The starting design was an antibody Fv set against an RNase III domain-containing protein from Aspergillus, with its heavy chain mostly over two target loops and its light chain mostly against a neighboring helix.

Target sequence: MNDRACAFEARFNLPFNNITHLSEALTAPGVYTPEGNRGHGLFGDTALQLALQREGREREQRVERISTVVSEIAGNRNLAQRGFALGIDQYIRNNPSQGTFVAPKLMATTMEAIVGAYFLDQEFDFAALPRVLAVLGLSWPDS

Starting design: VH: EVQLLESGGGLVQPGGSLRLSCAASGFTFSKHIMSWVRQAPGKGLEWVSAIRGNDGHTYYADSVKGRFTISRDNSKNTLYLQMNSLRAEDTAVYYCAKFNPSTSYWGQGTLVTVSS VL: DIQMTQSPSSLSASVGDRVTITCRASQSINSFLNWYQQKPGKAPKLLIYAASSLQSGVPSRFSGSGSGTDFTLTISSLQPEDFATYYCQQDYNFPALTFGQGTKVEIK

A model of the two together, with the target as the first chain:
Amino acid sequence: MNDRACAFEARFNLPFNNITHLSEALTAPGVYTPEGNRGHGLFGDTALQLALQREGREREQRVERISTVVSEIAGNRNLAQRGFALGIDQYIRNNPSQGTFVAPKLMATTMEAIVGAYFLDQEFDFAALPRVLAVLGLSWPDS
Amino acid sequence: EVQLLESGGGLVQPGGSLRLSCAASGFTFSKHIMSWVRQAPGKGLEWVSAIRGNDGHTYYADSVKGRFTISRDNSKNTLYLQMNSLRAEDTAVYYCAKFNPSTSYWGQGTLVTVSS
Amino acid sequence: DIQMTQSPSSLSASVGDRVTITCRASQSINSFLNWYQQKPGKAPKLLIYAASSLQSGVPSRFSGSGSGTDFTLTISSLQPEDFATYYCQQDYNFPALTFGQGTKVEIK
Repeated sequence: MNDRACAFEARFNLPFNNITHLSEALTAPGVYTPEGNRGHGLFGDTALQLALQREGREREQRVERISTVVSEIAGNRNLAQRGFALGIDQYIRNNPSQGTFVAPKLMATTMEAIVGAYFLDQEFDFAALPRVLAVLGLSWPDS
Repeated sequence: EVQLLESGGGLVQPGGSLRLSCAASGFTFSKHIMSWVRQAPGKGLEWVSAIRGNDGHTYYADSVKGRFTISRDNSKNTLYLQMNSLRAEDTAVYYCAKFNPSTSYWGQGTLVTVSS
Repeated sequence: DIQMTQSPSSLSASVGDRVTITCRASQSINSFLNWYQQKPGKAPKLLIYAASSLQSGVPSRFSGSGSGTDFTLTISSLQPEDFATYYCQQDYNFPALTFGQGTKVEIK
């Protein structure tokens, strides 16, 4: 169960206090539970957007710029593109009927789920979010 | 409140062994990575080892690999460091620590002296 | 291993001085850099986390900056209680941490 999560953790420098949280985030719906990683994904979507908004405010960005950055980074298309570019599909425990195929929506949900699982694992410490965003390439753009 | 209390330090000859303990309270011990950090007299801080809460996965600095073994007993809320084949350069105050993203918790330290 | 190099290793300063301590990582660590203060016989105390975020209860005269490989701790107006040794520490490889060698700030 935790073999993919341990490999992910080692490759991406994202250590969990409880590695099971990461295993859950890497597991598609219908593998062990009907929900799979969707719960972590829902939570992570909110955490990701809040983290980006907080960063934009600290950088004294205008509301329009903050809204644009959040939409671009947290959007499902970017999440999927980023996840595939990082090779995160190798770590996803998918429904056997899919073979090696990982749907873009599953990738996007998994990216959000990793954010959510890490935030949970760090007991909702807001200071944890910059690390997981950096690991996933979802940080506020420097330029 | 998080409290960490080290014990087991003392004087030992080169090649000897010691086991350090750290009693933890004020948090759910089994759910957290715990660490050992040491500081030689008059010198800087050096991370030594860490252990994950749920599966007990271990991490070691290169300077102690093969000689030190970190362990934990979650039923007793206690972290351990078994130190074997001790050398003079292992002389240090050893701290038990818990690192969170925005805070850190340290014990008072326990002194290990390795001397002929 | 990520090596952390602090500069200077010691400095002498007077109360009211602006003090600057630098830290360089051997590779990029993003902003995963912490600053600690340590007084003799005491455990280290976290001052700044994530390169620039001030820990709760730490005076605003302390500030941190930098990202990537180069980081700075600044004390804008040194106070008597600030004479201590300061350490930078990377947690990019958490739980495998690396500390700088320390900077001792002494009274002139």

Every effect described here comes from a model's assessment of a predicted interface, so neither structures nor outcomes were measured. Numbering runs sequentially along each chain; binder residues are labeled heavy or light, and unlabeled ones belong to the target.

Heavy Arg52 and heavy Tyr59 converged on the target's Glu9, while heavy Ile33 and heavy Asn54 lay along Asn17 to Ile19. Heavy CDR3 sat against Asp125, Ala127 and Ala128. Light Asp91 formed a salt bridge with Arg131, and light Phe32 rested on Pro130 and Arg131. Each round began from the best design so far, the parent.

Round 1 tried heavy R52K, replacing the CDR2 arginine that paired with Glu9 and lay against Asn17 and Ile19. The variant was expected to bind about as well as the parent, which stayed in place. Lysine kept the salt bridge and added a hydrogen bond to the Phe16 backbone, perhaps offsetting the packing lost here and nearby.

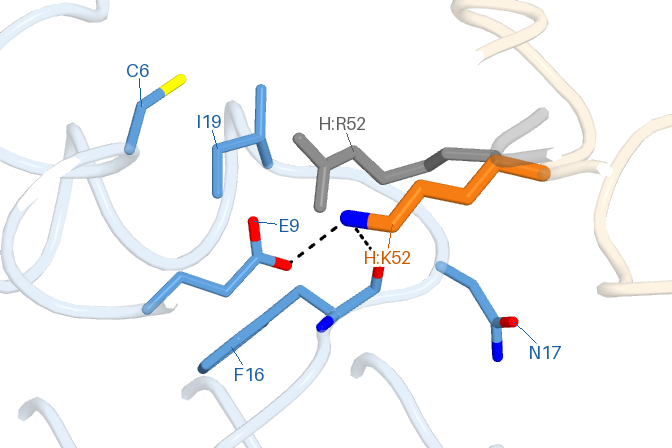
Heavy R52K, with the old side chain gray, the new one orange, and target residues including Glu9, Phe16 and Asn17 blue. In every panel, a dashed line is a polar contact in that particular model; the discussion ignores those that don't recur across predictions.

Round 2 combined heavy R52F, D55H and P101S. The arginine had held Glu9, the aspartate had grazed Cys6 and Ile19, and the proline had nestled against Asp125, Ala127 and Ala128. This design was expected to be a much weaker binder and was dropped. It could not be placed reliably on the target. Losing a salt bridge and a rigid packing residue together may have been too much, though no single mutation can be blamed.

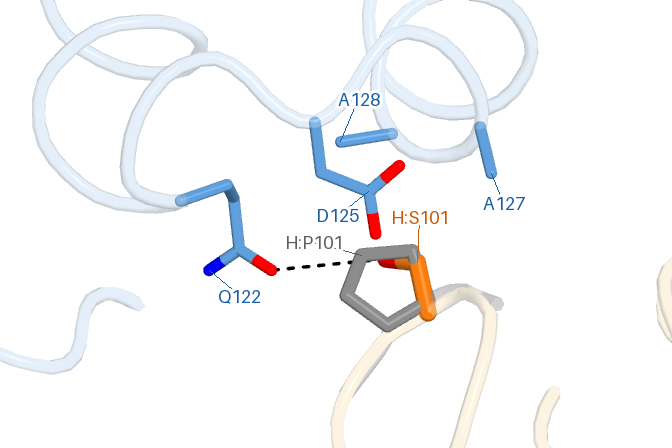
Heavy P101S beside target Gln122, Asp125, Ala127 and Ala128.

In round 3, heavy S102N changed the CDR3 serine that hydrogen-bonded to Asp125. A much weaker binder was predicted, and the parent stood. There was no trustworthy pose to inspect, but a short hydroxyl may reach that carboxylate at a spacing a larger amide cannot match.

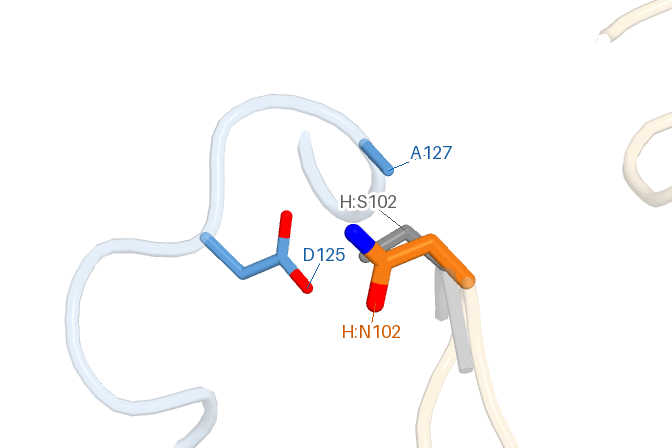
Heavy S102N near target Asp125 and Ala127.

Round 4 brought light P95R, at a CDR3 proline resting on Pro15. The result was expected to be a stronger binder and became the parent. Arginine lay against Ala10 instead, while heavy His32 lost its contact with Glu123. No new salt bridge appeared, so the benefit may have come from longer reach or from freeing the loop backbone.

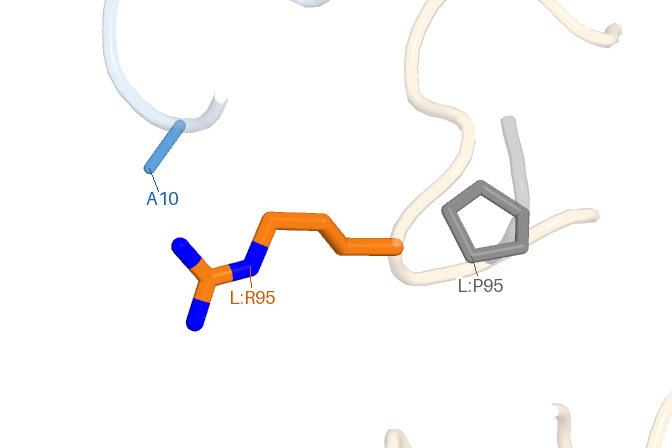
Light P95R near target Ala10, with the old binder laid onto the new pose.

Round 5 made light I29V, trimming a CDR1 residue that had no lasting contact with the target. Expected binding was essentially unchanged, and the mutation was not kept. Valine stayed out of contact too, which probably explains why one carbon mattered so little.

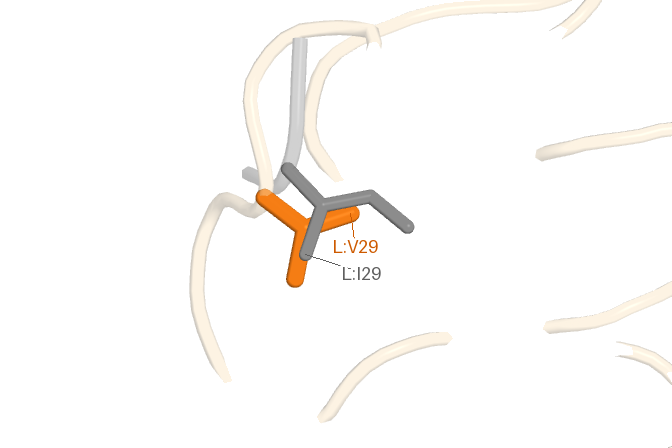
Light I29V, with no target residue close enough to draw.

Round 6 joined heavy D55E and P101E with light F32I. In the parent, the aspartate brushed Ile19, the proline sat on Asp125, Ala127 and Ala128, and the phenylalanine covered Arg131 and Ala134. The combination was expected to be a far weaker binder and was discarded. Heavy Glu55 and heavy Glu101 did form hydrogen bonds, to Asn2 and Tyr118 respectively, but light Ile32 no longer reached Ala134. Placing a carboxylate near Asp125 while giving up two rings may have cost more than the new bonds repaid.

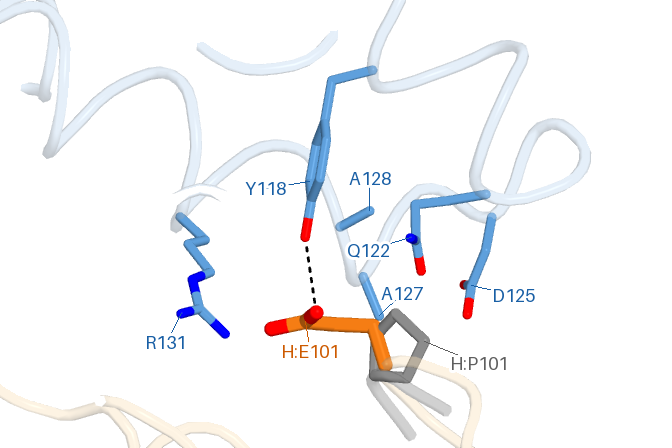
Heavy P101E among target Tyr118, Asp125, Ala128 and Arg131.

Heavy N54I and S102N arrived with light N93L in round 7. Heavy Asn54 had hydrogen-bonded to Asn18 and the Ile19 backbone, and heavy Ser102 to Asp125, while light Asn93 only skimmed Asn13. The prediction was for a weaker binder, so the parent remained. Heavy Ile54 merely leaned on Asn18 and heavy Asn102 on Ala127, and the leucine stayed peripheral. The missing hydrogen bonds are a plausible cause, consistent with round 3.

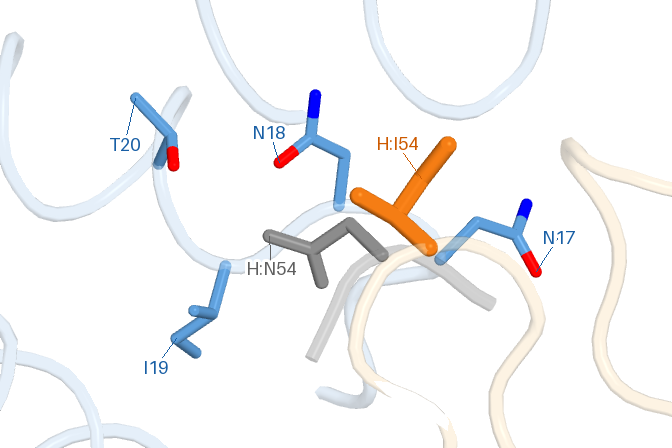
Heavy N54I alongside target Asn17, Asn18, Ile19 and Thr20.

Round 8 tested heavy R52H, again replacing the partner of Glu9, Asn17 and Ile19. This variant was expected to be a weaker binder and was set aside. Histidine hydrogen-bonded to Glu9 and the Phe16 backbone, but the salt bridge and packing were gone. With no other mutation to compensate, a shorter, mostly neutral side chain probably served the glutamate less well than arginine or lysine.

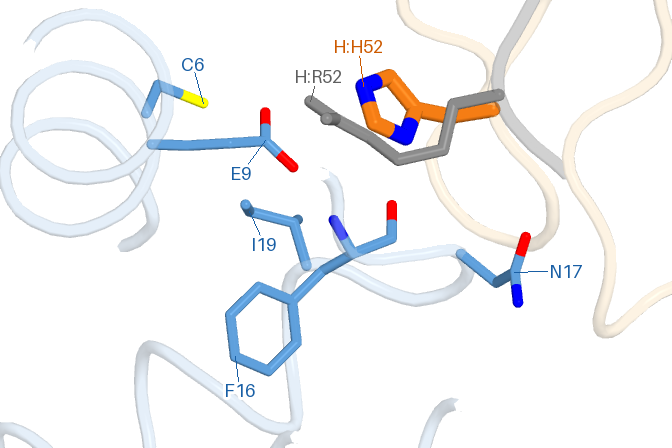
Heavy R52H with target Glu9, Phe16, Asn17 and Ile19.

Round 9 grouped heavy K31N and R52M with light F94K. The lysine had only grazed Asn17, the arginine had paired with Glu9, and the phenylalanine had spread across Glu9, Asn13 and Pro15. Neither a stronger nor a weaker binder was expected, and the parent was retained. The pose shifted: heavy Asn31 bonded to Asn18 and met His21, light Lys94 bonded to Gln122, and heavy Met52 hardly engaged. These and new contacts from heavy His32 may have balanced the lost salt bridges to Glu9 and Arg131.

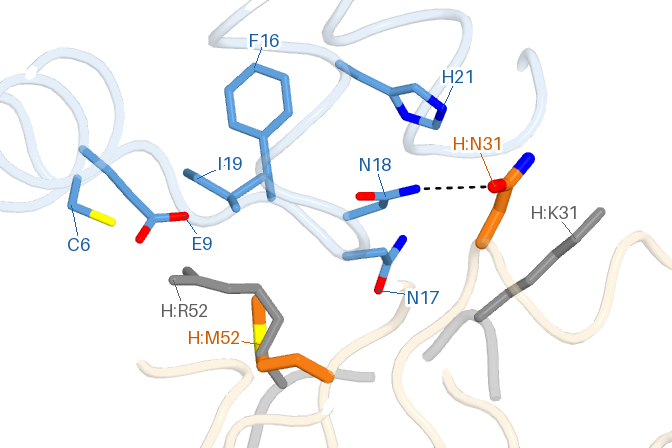
Heavy R52M and K31N with target Glu9, Phe16, Asn17, Asn18 and His21.

In round 10, heavy G53R put a long side chain on a CDR2 glycine that scarcely reached Asn17. It was expected to make a weaker binder and went no further. The arginine settled against Asn17 and Asn18, but heavy Arg52 and heavy Asn54 lost their own packing on those residues, suggesting that it crowded its neighbors.

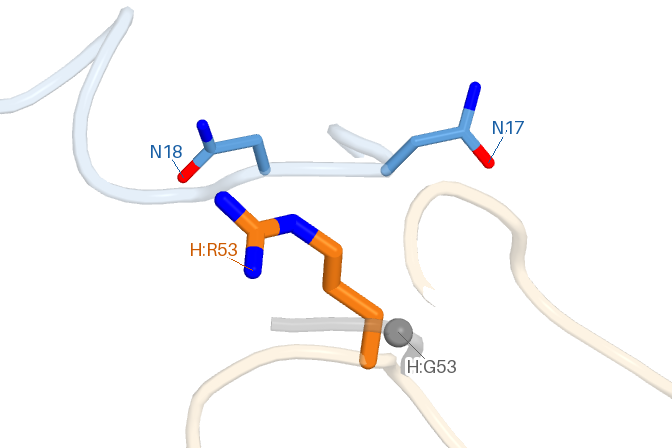
Heavy G53R next to target Asn17 and Asn18.

Round 11 introduced heavy R52N with light F32Q and Y92H. Besides the arginine at Glu9, this replaced the ring over Arg131 and Ala134 and a tyrosine whose backbone bonded to Arg131. A much weaker binder was expected, leaving the parent in place. No dependable pose emerged, possibly because the contacts around Glu9 and Arg131 were disturbed at once with nothing to replace them.

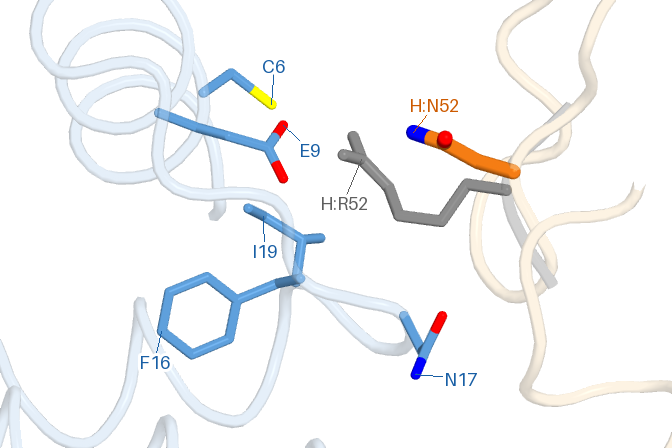
Heavy R52N with target Cys6, Glu9, Asn17 and Ile19.

Round 12 made light F32L, Y49H and R95K. The phenylalanine had touched Arg131 and Ala134, the framework tyrosine Ala127, and the arginine Ala10. Together they were expected to give a weaker binder, and none was kept. Leucine retained only Arg131, while histidine and lysine made just glancing contact. Smaller side chains seemingly left the target's alanines less well covered, a loss that a new backbone bond from heavy Ser102 to Asp125 did not make up.

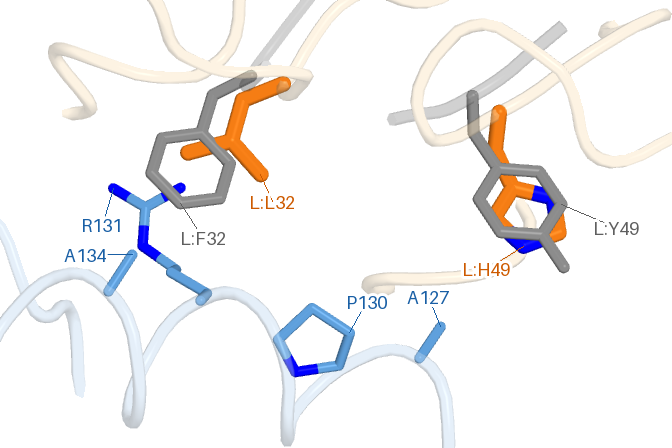
Light F32L and Y49H against target Ala127, Pro130, Arg131 and Ala134.

Round 13 combined heavy I33R, N100T and T103S. The CDR1 isoleucine had lain against Asn17 and bonded to it through its backbone; neither CDR3 residue had a steady contact. This design was expected to be a stronger binder, and all three mutations entered the parent. Heavy Arg33 kept the backbone bond and added a salt bridge to Glu9 and a hydrogen bond to the Phe16 backbone. Heavy Thr100 only brushed Asp125, and heavy Ser103 stayed clear. The contacts suggest the arginine helped, but it was never tested alone.

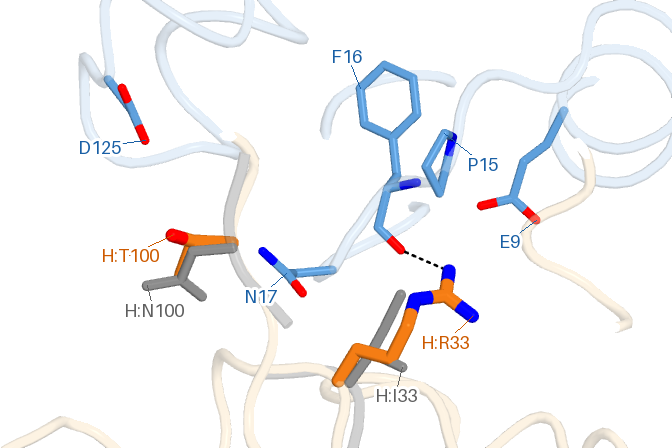
Heavy I33R and N100T with target Glu9, Pro15, Phe16, Asn17 and Asp125.

Round 14 tried light A96P, at a CDR3 alanine with no sustained target contact. A stronger binder was predicted, and the proline was kept. It made no steady contact either, although heavy Arg33 now rested on Pro15 and heavy Arg52 on Phe16. Its own contacts cannot explain the gain; it may have stiffened the loop and adjusted how the Fv sat.

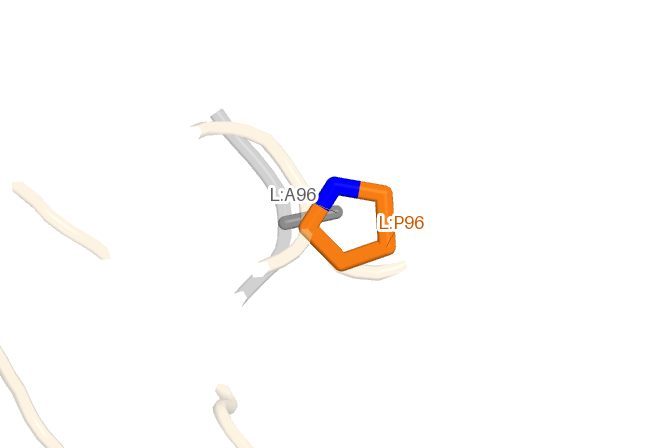
Light A96P, with no target residue near enough to show.

The best design overall carried heavy I33R, N100T and T103S with light P95R and A96P. It was expected to be a much stronger binder than the starting design, and its interface was predicted with confidence.

Final design: VH: EVQLLESGGGLVQPGGSLRLSCAASGFTFSKHRMSWVRQAPGKGLEWVSAIRGNDGHTYYADSVKGRFTISRDNSKNTLYLQMNSLRAEDTAVYYCAKFTPSSSYWGQGTLVTVSS VL: DIQMTQSPSSLSASVGDRVTITCRASQSINSFLNWYQQKPGKAPKLLIYAASSLQSGVPSRFSGSGSGTDFTLTISSLQPEDFATYYCQQDYNFRPLTFGQGTKVEIK

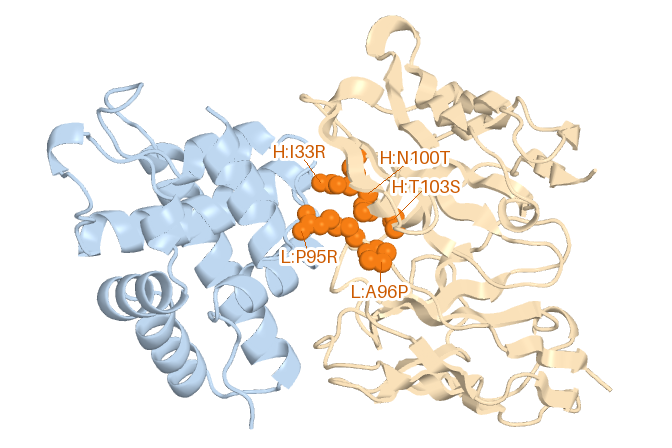
The whole final complex, with the target pale blue, the binder pale orange, and side chains that differ from the start as orange spheres.

For this target, the predictions favored long, positive side chains at heavy 33 and 52, joining heavy Tyr59 around Glu9 and lying along the Pro15 to Asn17 loop. Lysine matched arginine at heavy 52, while methionine broke even in a shifted pose with other mutations. Nearby, they favored a compact heavy Gly53 and a polar heavy Asn54. The other side of the interface rested on heavy Pro101 and heavy Ser102 at Asp125, light Asp91 at Arg131, and aromatic rings at light 32 and 49 on the helix, although of these only the serine was varied alone. In light CDR3, the preference was for an arginine at 95 reaching Ala10, followed by a proline.

The predictions argued against bulk at heavy 53, asparagine at heavy 102, histidine at heavy 52, and combinations that removed heavy Pro101 or light Phe32. New hydrogen bonds were not enough to improve predicted binding when they came at the expense of those established contacts.